How can an antibody grip a surface where exposed hydrophobic groups sit among charges of both signs? This site on an SH3 domain-containing protein from Actinomycetes mixes Trp72, Trp85, Val38 and Leu91 with Arg36, Asp69 and Arg70. All structures and outcomes here are model predictions, and experiments might show something different.

Target sequence: MRALAAKLTLATVSVALLGGPAHAQVGRDAAGVPGRFVADTEIVAAPGGAVVGMGRNGQRVTINCQAADRNWWHLNAPEAAGWVWQPGQVLREYGTPEPRIC

Starting antibody Fv: VH: EVQLVQSGAEVKKPGESLKISCKGSGYTPRDLGVGWVRQMPGKGLEWMGIIDVSNGNTRYSPSFQGQVTISADKSITTAYLQWSSLKASDTAMYYCARFALLGYGTAPDLWGQGTLVTVSS VL: DIVMTQTPLSSPVTLGQPASISCRSSQSFDDPLYLLLISWLQQRPGQPPRLLIYELSKRYSGVPDRFSGSGAGTDFTLKISRVEAEDVGVYYCMQGLKGTITFGGGTKVEIK

Backbone model:
């Protein structure tokens, strides 16, 4: 499940479950970091894996989390969700926190 | 305590192969993005490329694509820079550096001591 | 590739006086996010480089407050407010936009 960029202002309610079969989702703290491609960038299924889409320079994304080395970010982009090699290719919007480690 | 330690100086002849190393200590392979930087005698710095030691994925500077091979062995937290056939123009100091996320971008916050490579007949 | 051009090539400075190093990019950094990819390095004689400034103007850990970075568009500046003997060395600007890194040609700071 992908978190939206918006933050909740009310007290946190922990609810677990994502889309798919018809079960009510239990709420949980969701954190996505807004960002933007600054270069045309391959989106891959896993770090080092098959290409599943392209990020285009200027496109906005939601960054879900990052690998421990902080160079691979998992994100949602218009063409696909997946992993990107972030250095010089994706930037967080100014004033946003570092993505959490997956 | 956290260090990048490079292999020792090399003296080679044109046409010989070479593989130099950059070993990280004090952290795991999953935390190690290693870049290579060339400095020719009396000249400035040139970025050659970078590798994610954990999975071997690389990015090369366009100037060095096809000229060198960057690789890694994550079991010993080591990155490598390799030439199949050295030229005299490869004579330089070679640095490795960790490229860490600092704020919104990645920057080289830890540097190896350098490996001097001399290629002459 | 984005070319980074530094001036001056050499900056002899009297101890305790300021130094100013300029870096000009071949491409404008008009978007505020792009400025976050501007860094400065110092290389003392006989040593590897070290990081001084990242994100245009932020001092890296252990860097004295006499170092400051600034800039916009194509023009970036590193200032040393009062040069000390330990500041002798070569200074490089660096940019990381579009997944490649390029360095300026370097500016040598020396005590006269």
């Amino acid at each position: 499940m992908r978190a939206l960029a918006a933050k909740l202002t009310l007290a946190t309610v922990s609810v677990a479950l994502l889309g798919g079969p018809a079960h009510a989702q239990v709420g949980r703290d969701a954190a996505g970091v807004p960002g933007r491609f600054v270069a045309d960038t391959e989106i891959v299924a896993a770090p080092g894996g098959a290409v599943v889409g392209m990020g285009r320079n200027g496109q906005r994304v939601t960054i879900n989390c990052q690998a421990a080395d902080r160079n691979w970010w998992h994100l949602n982009a218009p063409e696909a969700a997946g992993w990107v090699w972030q250095p010089g290719q994706v930037l967080r919007e100014y004033g946003t926190p570092e993505p959490r480690i997956c | 305590e956290v260090q990048l330690v490079q292999s020792g100086a090399e003296v080679k002849k044109p046409g010989e192969s070479l593989k130099i190393s950059c070993k990280g200590s004090g952290y795991t392979p999953r935390d190690l993005g290693v870049g290579w930087v060339r400095q020719m005698p009396g000249k400035g710095l040139e970025w050659m490329g970078i590798i994610d030691v954990s999975n071997g994925n690389t990015r090369y500077s366009p100037s060095f694509q096809g000229q060198v091979t960057i690789s890694a062995d994550k079991s010993i937290t080591t990155a490598y820079l390799q030439w199949s056939s050295l030229k005299a123009s490869d004579t330089a100091m070679y640095y490795c550096a960790r490229f860490a996320l600092l704020g919104y971008g990645t920057a080289p916050d830890l540097w190896g001591q350098g490996t001097l490579v001399t290629v002459s007949s | 590739d984005i070319v980074m051009t530094q001036t001056p090539l050499s900056s002899p400075v009297t101890l305790g006086q300021p130094a100013s190093i300029s870096c000009r990019s071949s491409q404008s950094f008009d978007d505020p996010l792009y400025l976050l990819l501007i860094s400065w390095l110092q290389q003392r004689p006989g040593q590897p480089p070290r990081l001084l400034i990242y994100e245009l103007s932020k001092r890296y850990s252990g860097v004295p407050d006499r170092f400051s970075g600034s800039g916009a568009g194509t023009d970036f500046t590193l200032k040393i407010s009062r040069v000390e003997a330990e500041d002798v060395g070569v200074y490089y600007c660096m940019q990381g936009l579009k997944g490649t890194i390029t360095f300026g040609g370097g500016t040598k700071v020396e005590i006269k």

Binder residues are marked HC (heavy chain) or LC (light chain), and unmarked residues belong to the target. Numbering is sequential along each chain, with no antibody scheme. Initially, CDR-H2 covers the two tryptophans, CDR-H3 reaches Arg70, Arg92 and Tyr94, and the LC loops meet Arg36, Val38, Gly88 and Leu91. Each candidate is made from, and compared with, the best design so far.

Q: What happens with LC L33K in CDR-L1 and LC G99T in CDR-L3?

A: The pair is expected to hurt and is dropped. LC Leu33 rests against Arg36 and Leu91, while LC Gly99 shares a backbone hydrogen bond with Gly88. The candidate cannot be placed reliably. Repulsion near Arg36 and crowding near Gly88 are both plausible, but their effects cannot be separated.

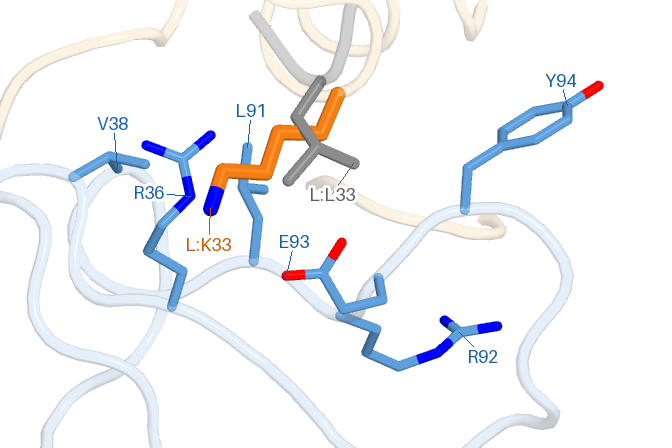
LC L33K on the earlier pose near Arg36 and Leu91, with the old side chain gray, the new one orange and target residues blue. In every panel, a dashed line is a polar contact in that particular model; the text goes by what most predictions agree on, which may be fewer bonds.

Q: How do HC I51V in CDR-H2 and HC G103Y in CDR-H3 fare?

A: Together they are expected to hurt, so neither stays. HC Ile51 only grazes Trp85, whereas the HC Gly103 backbone hydrogen-bonds to Arg92. A bulky ring might disturb that bond, but the new pose is uncertain and neither edit is tested alone.

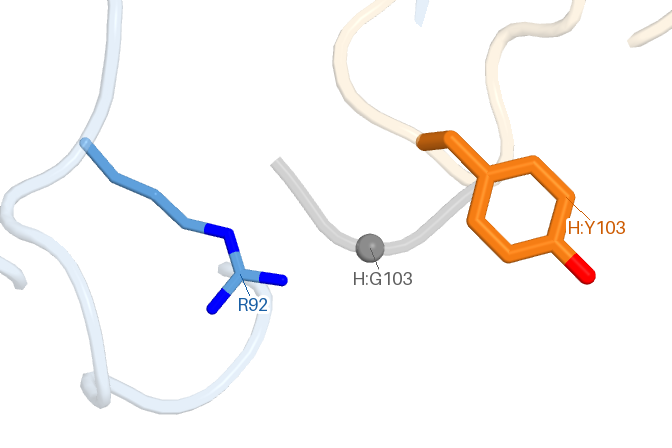
HC G103Y beside Arg92.

Q: What does LC G96E do in CDR-L3?

A: It is expected to hurt, leaving the starting design in place. LC Gly96 makes only faint contact with Gly88. Glutamate may need more room or a different backbone shape, though no dependable pose is available to check this.

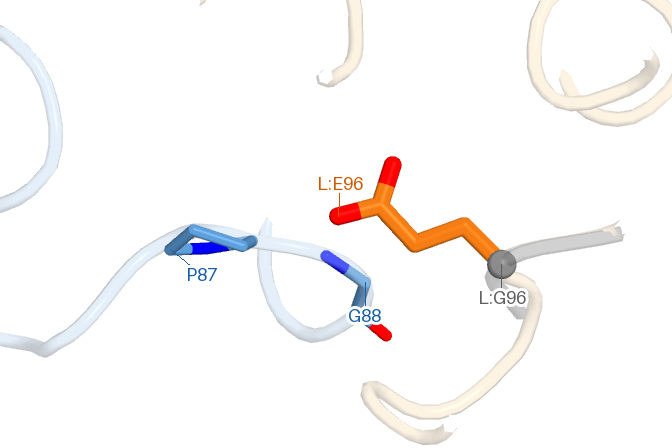
LC G96E on the earlier pose, near Pro87 and Gly88.

Q: What follows from HC N55F in CDR-H2?

A: This edit is expected to help greatly and is carried forward. HC Asn55 scarcely reaches Pro47 and Trp72, but phenylalanine packs against both. Its broad nonpolar face probably suits the proline and indole rings better than a short, polar amide.

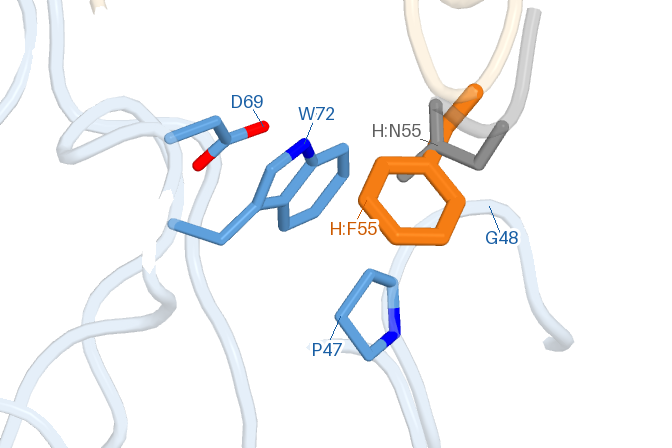
HC N55F with Pro47, Gly48 and Trp72.

Q: Does HC D31G in CDR-H1 change anything?

A: Little change is expected, and the aspartate stays. HC Asp31 lies against Arg70 and forms a salt bridge with it, while glycine merely brushes Asp69 and Asn71. The bridge may be worth little because pairing charges also costs them favorable contact with water.

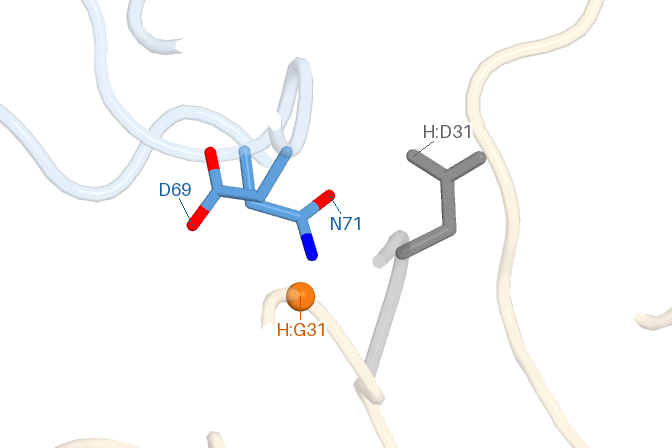
HC D31G near Asp69 and Asn71, with the old binder laid onto the new pose.

Q: What is the effect of HC L101F in CDR-H3?

A: The swap is expected to hurt, so leucine remains. HC Leu101 contacts Arg70 and Glu98, and its backbone hydrogen-bonds to Arg70. Phenylalanine extends the packing to Trp73 and Gln86 but loses that bond. Although HC Asp52 gains a hydrogen bond to Trp85, the additions apparently fail to compensate.

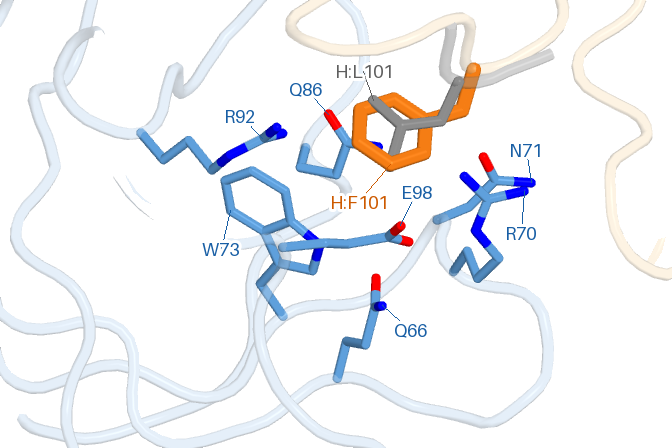
HC L101F among Arg70, Trp73, Gln86 and Glu98.

Q: How does HC F55Y, which adds a hydroxyl, compare?

A: It is expected to make no real difference, and HC Phe55 stays. Both rings lie against Pro47 and Trp72, suggesting that the aromatic face matters and the hydroxyl adds little.

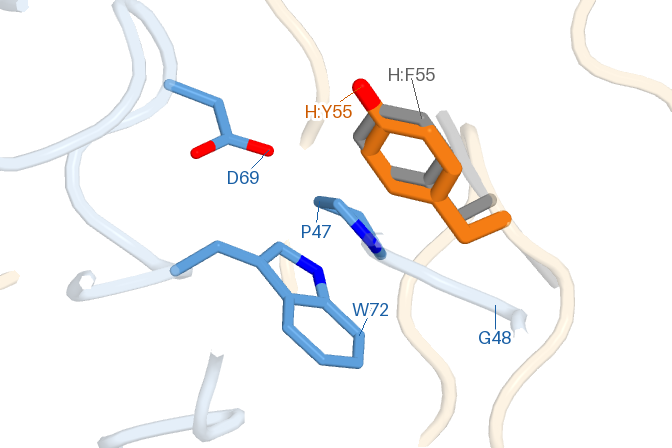
HC F55Y beside Pro47 and Trp72.

Q: What about LC L36V in CDR-L1 with LC L97F in CDR-L3?

A: This candidate is expected to hurt badly and is set aside. LC Leu36 contacts Tyr94, whereas valine meets Leu91 instead. LC Leu97 sits against Val38, which phenylalanine hardly touches. Both edits preserve hydrophobicity, so shape seems to matter at one or both positions.

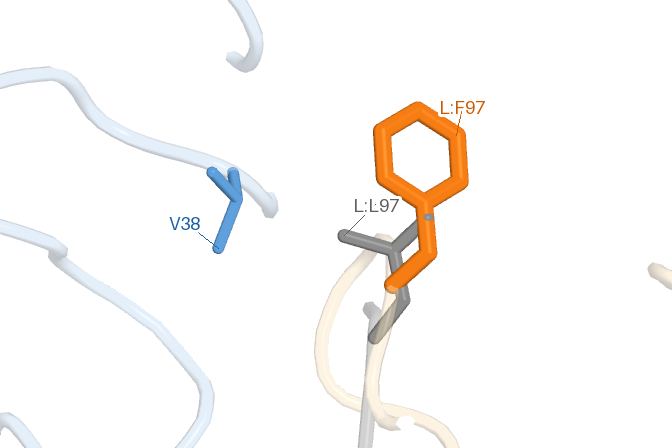
LC L97F near Val38.

Q: Where does HC D52S in CDR-H2 lead?

A: Serine is expected to help and joins the best design so far. HC Asp52 hydrogen-bonds to Asn71 and Trp72 but sits close to the negative Asp69. Serine gives up those bonds while still touching Trp85. Relief of repulsion is a plausible reason, although HC Asp31 now approaches Asp69 itself and gains a hydrogen bond to Asn71.

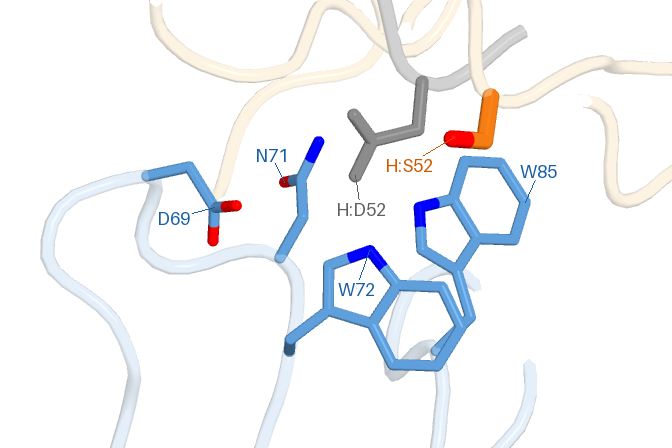
HC D52S with Asp69, Asn71, Trp72 and Trp85.

Q: What results from pairing HC S52F with LC Y34D in CDR-L1?

A: These edits are expected to hurt severely, and both are discarded. HC Ser52 rests on Trp85, and LC Tyr34 lightly touches Arg36 and Val38. With no trustworthy pose for the candidate, crowding at Trp85 or an unwelcome charge near Val38 remains conjecture.

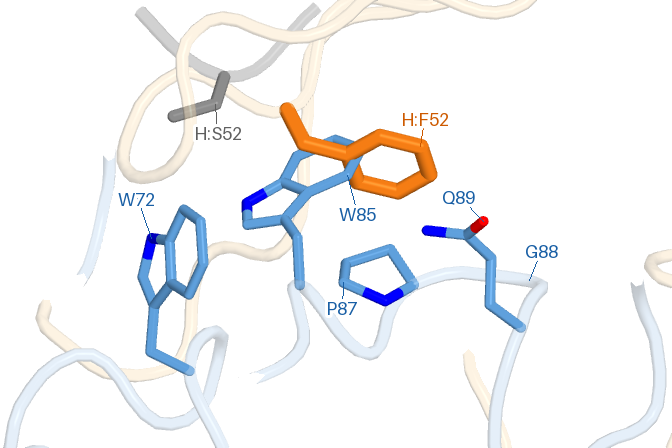
HC S52F on the earlier pose, near Trp72, Trp85 and Pro87.

Q: How does LC G99L fare on its own?

A: Leucine is expected to hurt a great deal, so glycine stays. LC Gly99 now skims Val38, Ala39 and Gly88, whereas leucine presses on Gln89. Elsewhere, HC Arg59 gains contact with Trp85, but HC Asp31 loses hydrogen bonds to Asn71 and Trp85. Added bulk here may unsettle distant contacts.

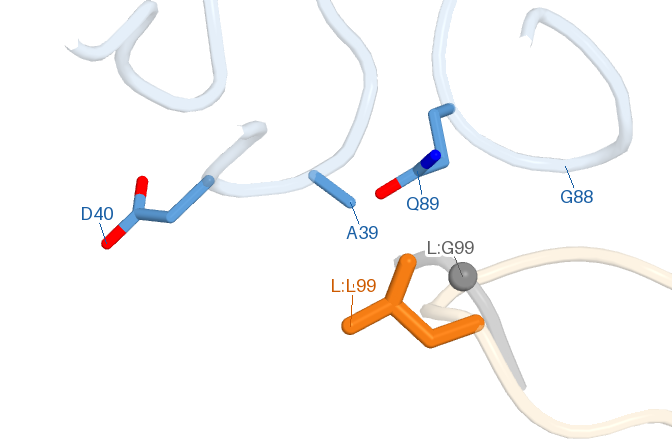
LC G99L near Ala39, Gly88 and Gln89.

Q: What comes of HC G33S in CDR-H1 with LC K98E in CDR-L3?

A: The combination is expected to help, and both edits are kept. HC Gly33 hardly reaches Asn71 and Trp85, while serine hydrogen-bonds to both. LC Glu98 retains the lysine's backbone bond with Val38, so its contacts reveal no effect of the charge reversal. HC Asn57 also gains contact with Trp85, as HC Asp31 loses its bond there. The serine's bonds could explain the gain, but neither edit is isolated.

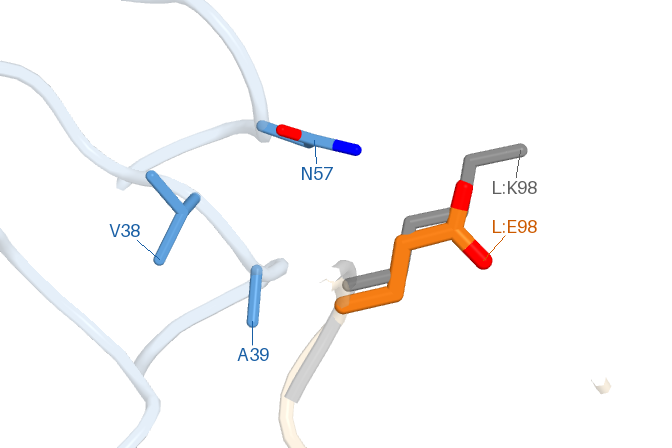
LC K98E with Val38, Ala39 and Asn57 of the target.

Q: What if CDR-H2 takes both HC S52Y and HC F55Y?

A: The two tyrosines are expected to hurt greatly and are not retained. The pose shifts: HC Tyr52 keeps the Trp85 contact, adds Gln89 and bonds to the Pro87 backbone. HC Tyr55 leaves Pro47 and Gly48, lying against Trp72 and Trp85 and bonding to Glu42. Since HC F55Y alone is neutral in an earlier design, bulk at HC position 52 is the likelier cause.

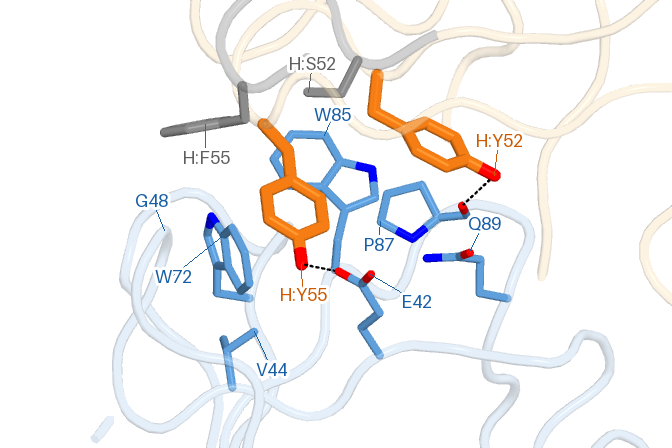
HC S52Y and HC F55Y near Glu42, Trp72, Trp85 and Pro87, with the old binder laid onto the new pose.

Q: How do HC S33Q in CDR-H1 and HC I50L in CDR-H2 compare with the best design so far?

A: They are expected to hurt, so neither is adopted. Glutamine keeps the bonds to Asn71 and Trp85 and adds packing against Asn71 and Pro87, while leucine, like isoleucine, touches Trp85. However, hydrogen bonds from HC Asp31 to Trp72 and from HC Thr106 to Gln86 disappear. Either edit might displace those residues.

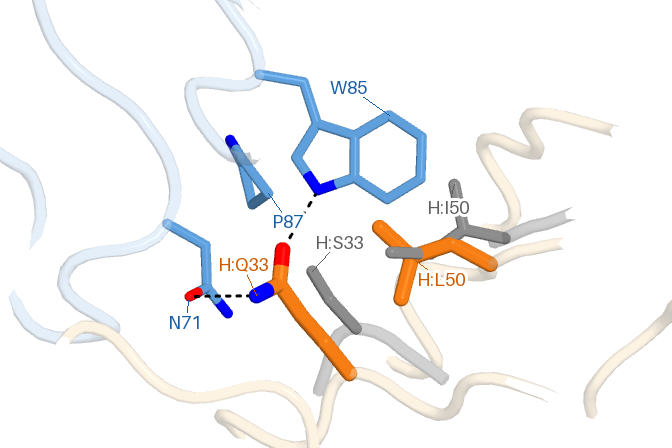
HC S33Q and HC I50L with Asn71, Trp85 and Pro87.

Q: What do HC R30Y in CDR-H1 and HC N57Y in CDR-H2 do together?

A: They are expected neither to help nor to hurt, and are left out. HC Tyr30 lies against Ala68 and Asp69, where arginine only brushes the latter. HC Tyr57 keeps both tryptophan contacts, adds Val44 and Gly48, and bonds to the Gly48 and Gly49 backbones. HC Asp31 loses its bond to Asn71 and LC Leu97 its packing with Val38, perhaps offsetting these additions.

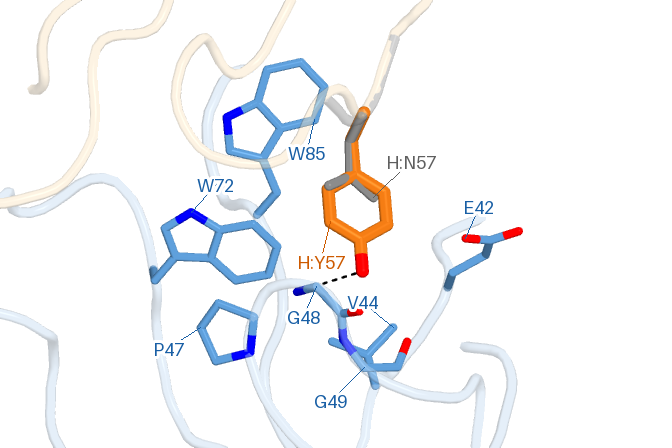
HC N57Y near Val44, Gly48, Gly49, Trp72 and Trp85, with the old binder laid onto the new pose.

The best design overall carries HC G33S, HC D52S, HC N55F and LC K98E, and is predicted to bind far better than the start.

Final sequence: VH: EVQLVQSGAEVKKPGESLKISCKGSGYTPRDLSVGWVRQMPGKGLEWMGIISVSFGNTRYSPSFQGQVTISADKSITTAYLQWSSLKASDTAMYYCARFALLGYGTAPDLWGQGTLVTVSS VL: DIVMTQTPLSSPVTLGQPASISCRSSQSFDDPLYLLLISWLQQRPGQPPRLLIYELSKRYSGVPDRFSGSGAGTDFTLKISRVEAEDVGVYYCMQGLEGTITFGGGTKVEIK

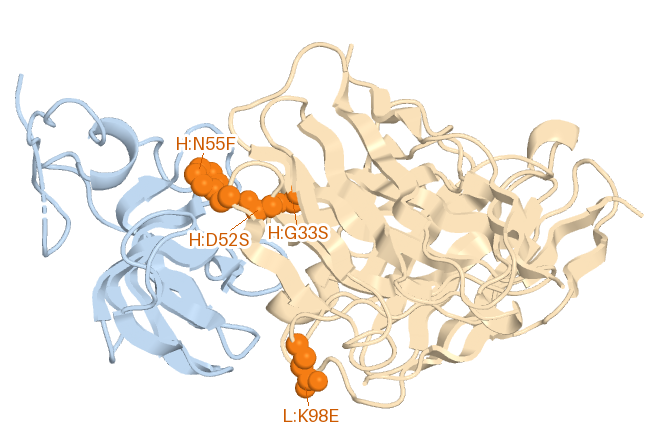
The final complex, with the target pale blue, the binder pale orange and side chains that differ from the start as orange spheres.

For this target, the predictions most clearly favor an aromatic ring at HC position 55, against Pro47 and Trp72, and a small, uncharged side chain at HC position 52, beside Trp85. They also favor HC Ser33, bonded to Asn71 and Trp85, at least in company with LC Glu98. In CDR-H3, HC Leu101 and HC Gly103 supply backbone bonds to Arg70 and Arg92, while HC Tyr104 covers Tyr94. LC leucines 33, 36, 37 and 97 cover Leu91, Tyr94 and Val38, and LC Asp31 pairs with Arg36.

The predictions favor keeping glycine at LC positions 96 and 99, and avoiding phenylalanine at HC position 101 and aspartate, or probably a large ring, at HC position 52. Extra contacts alone do not ensure better predicted binding, especially when existing ones are lost in exchange.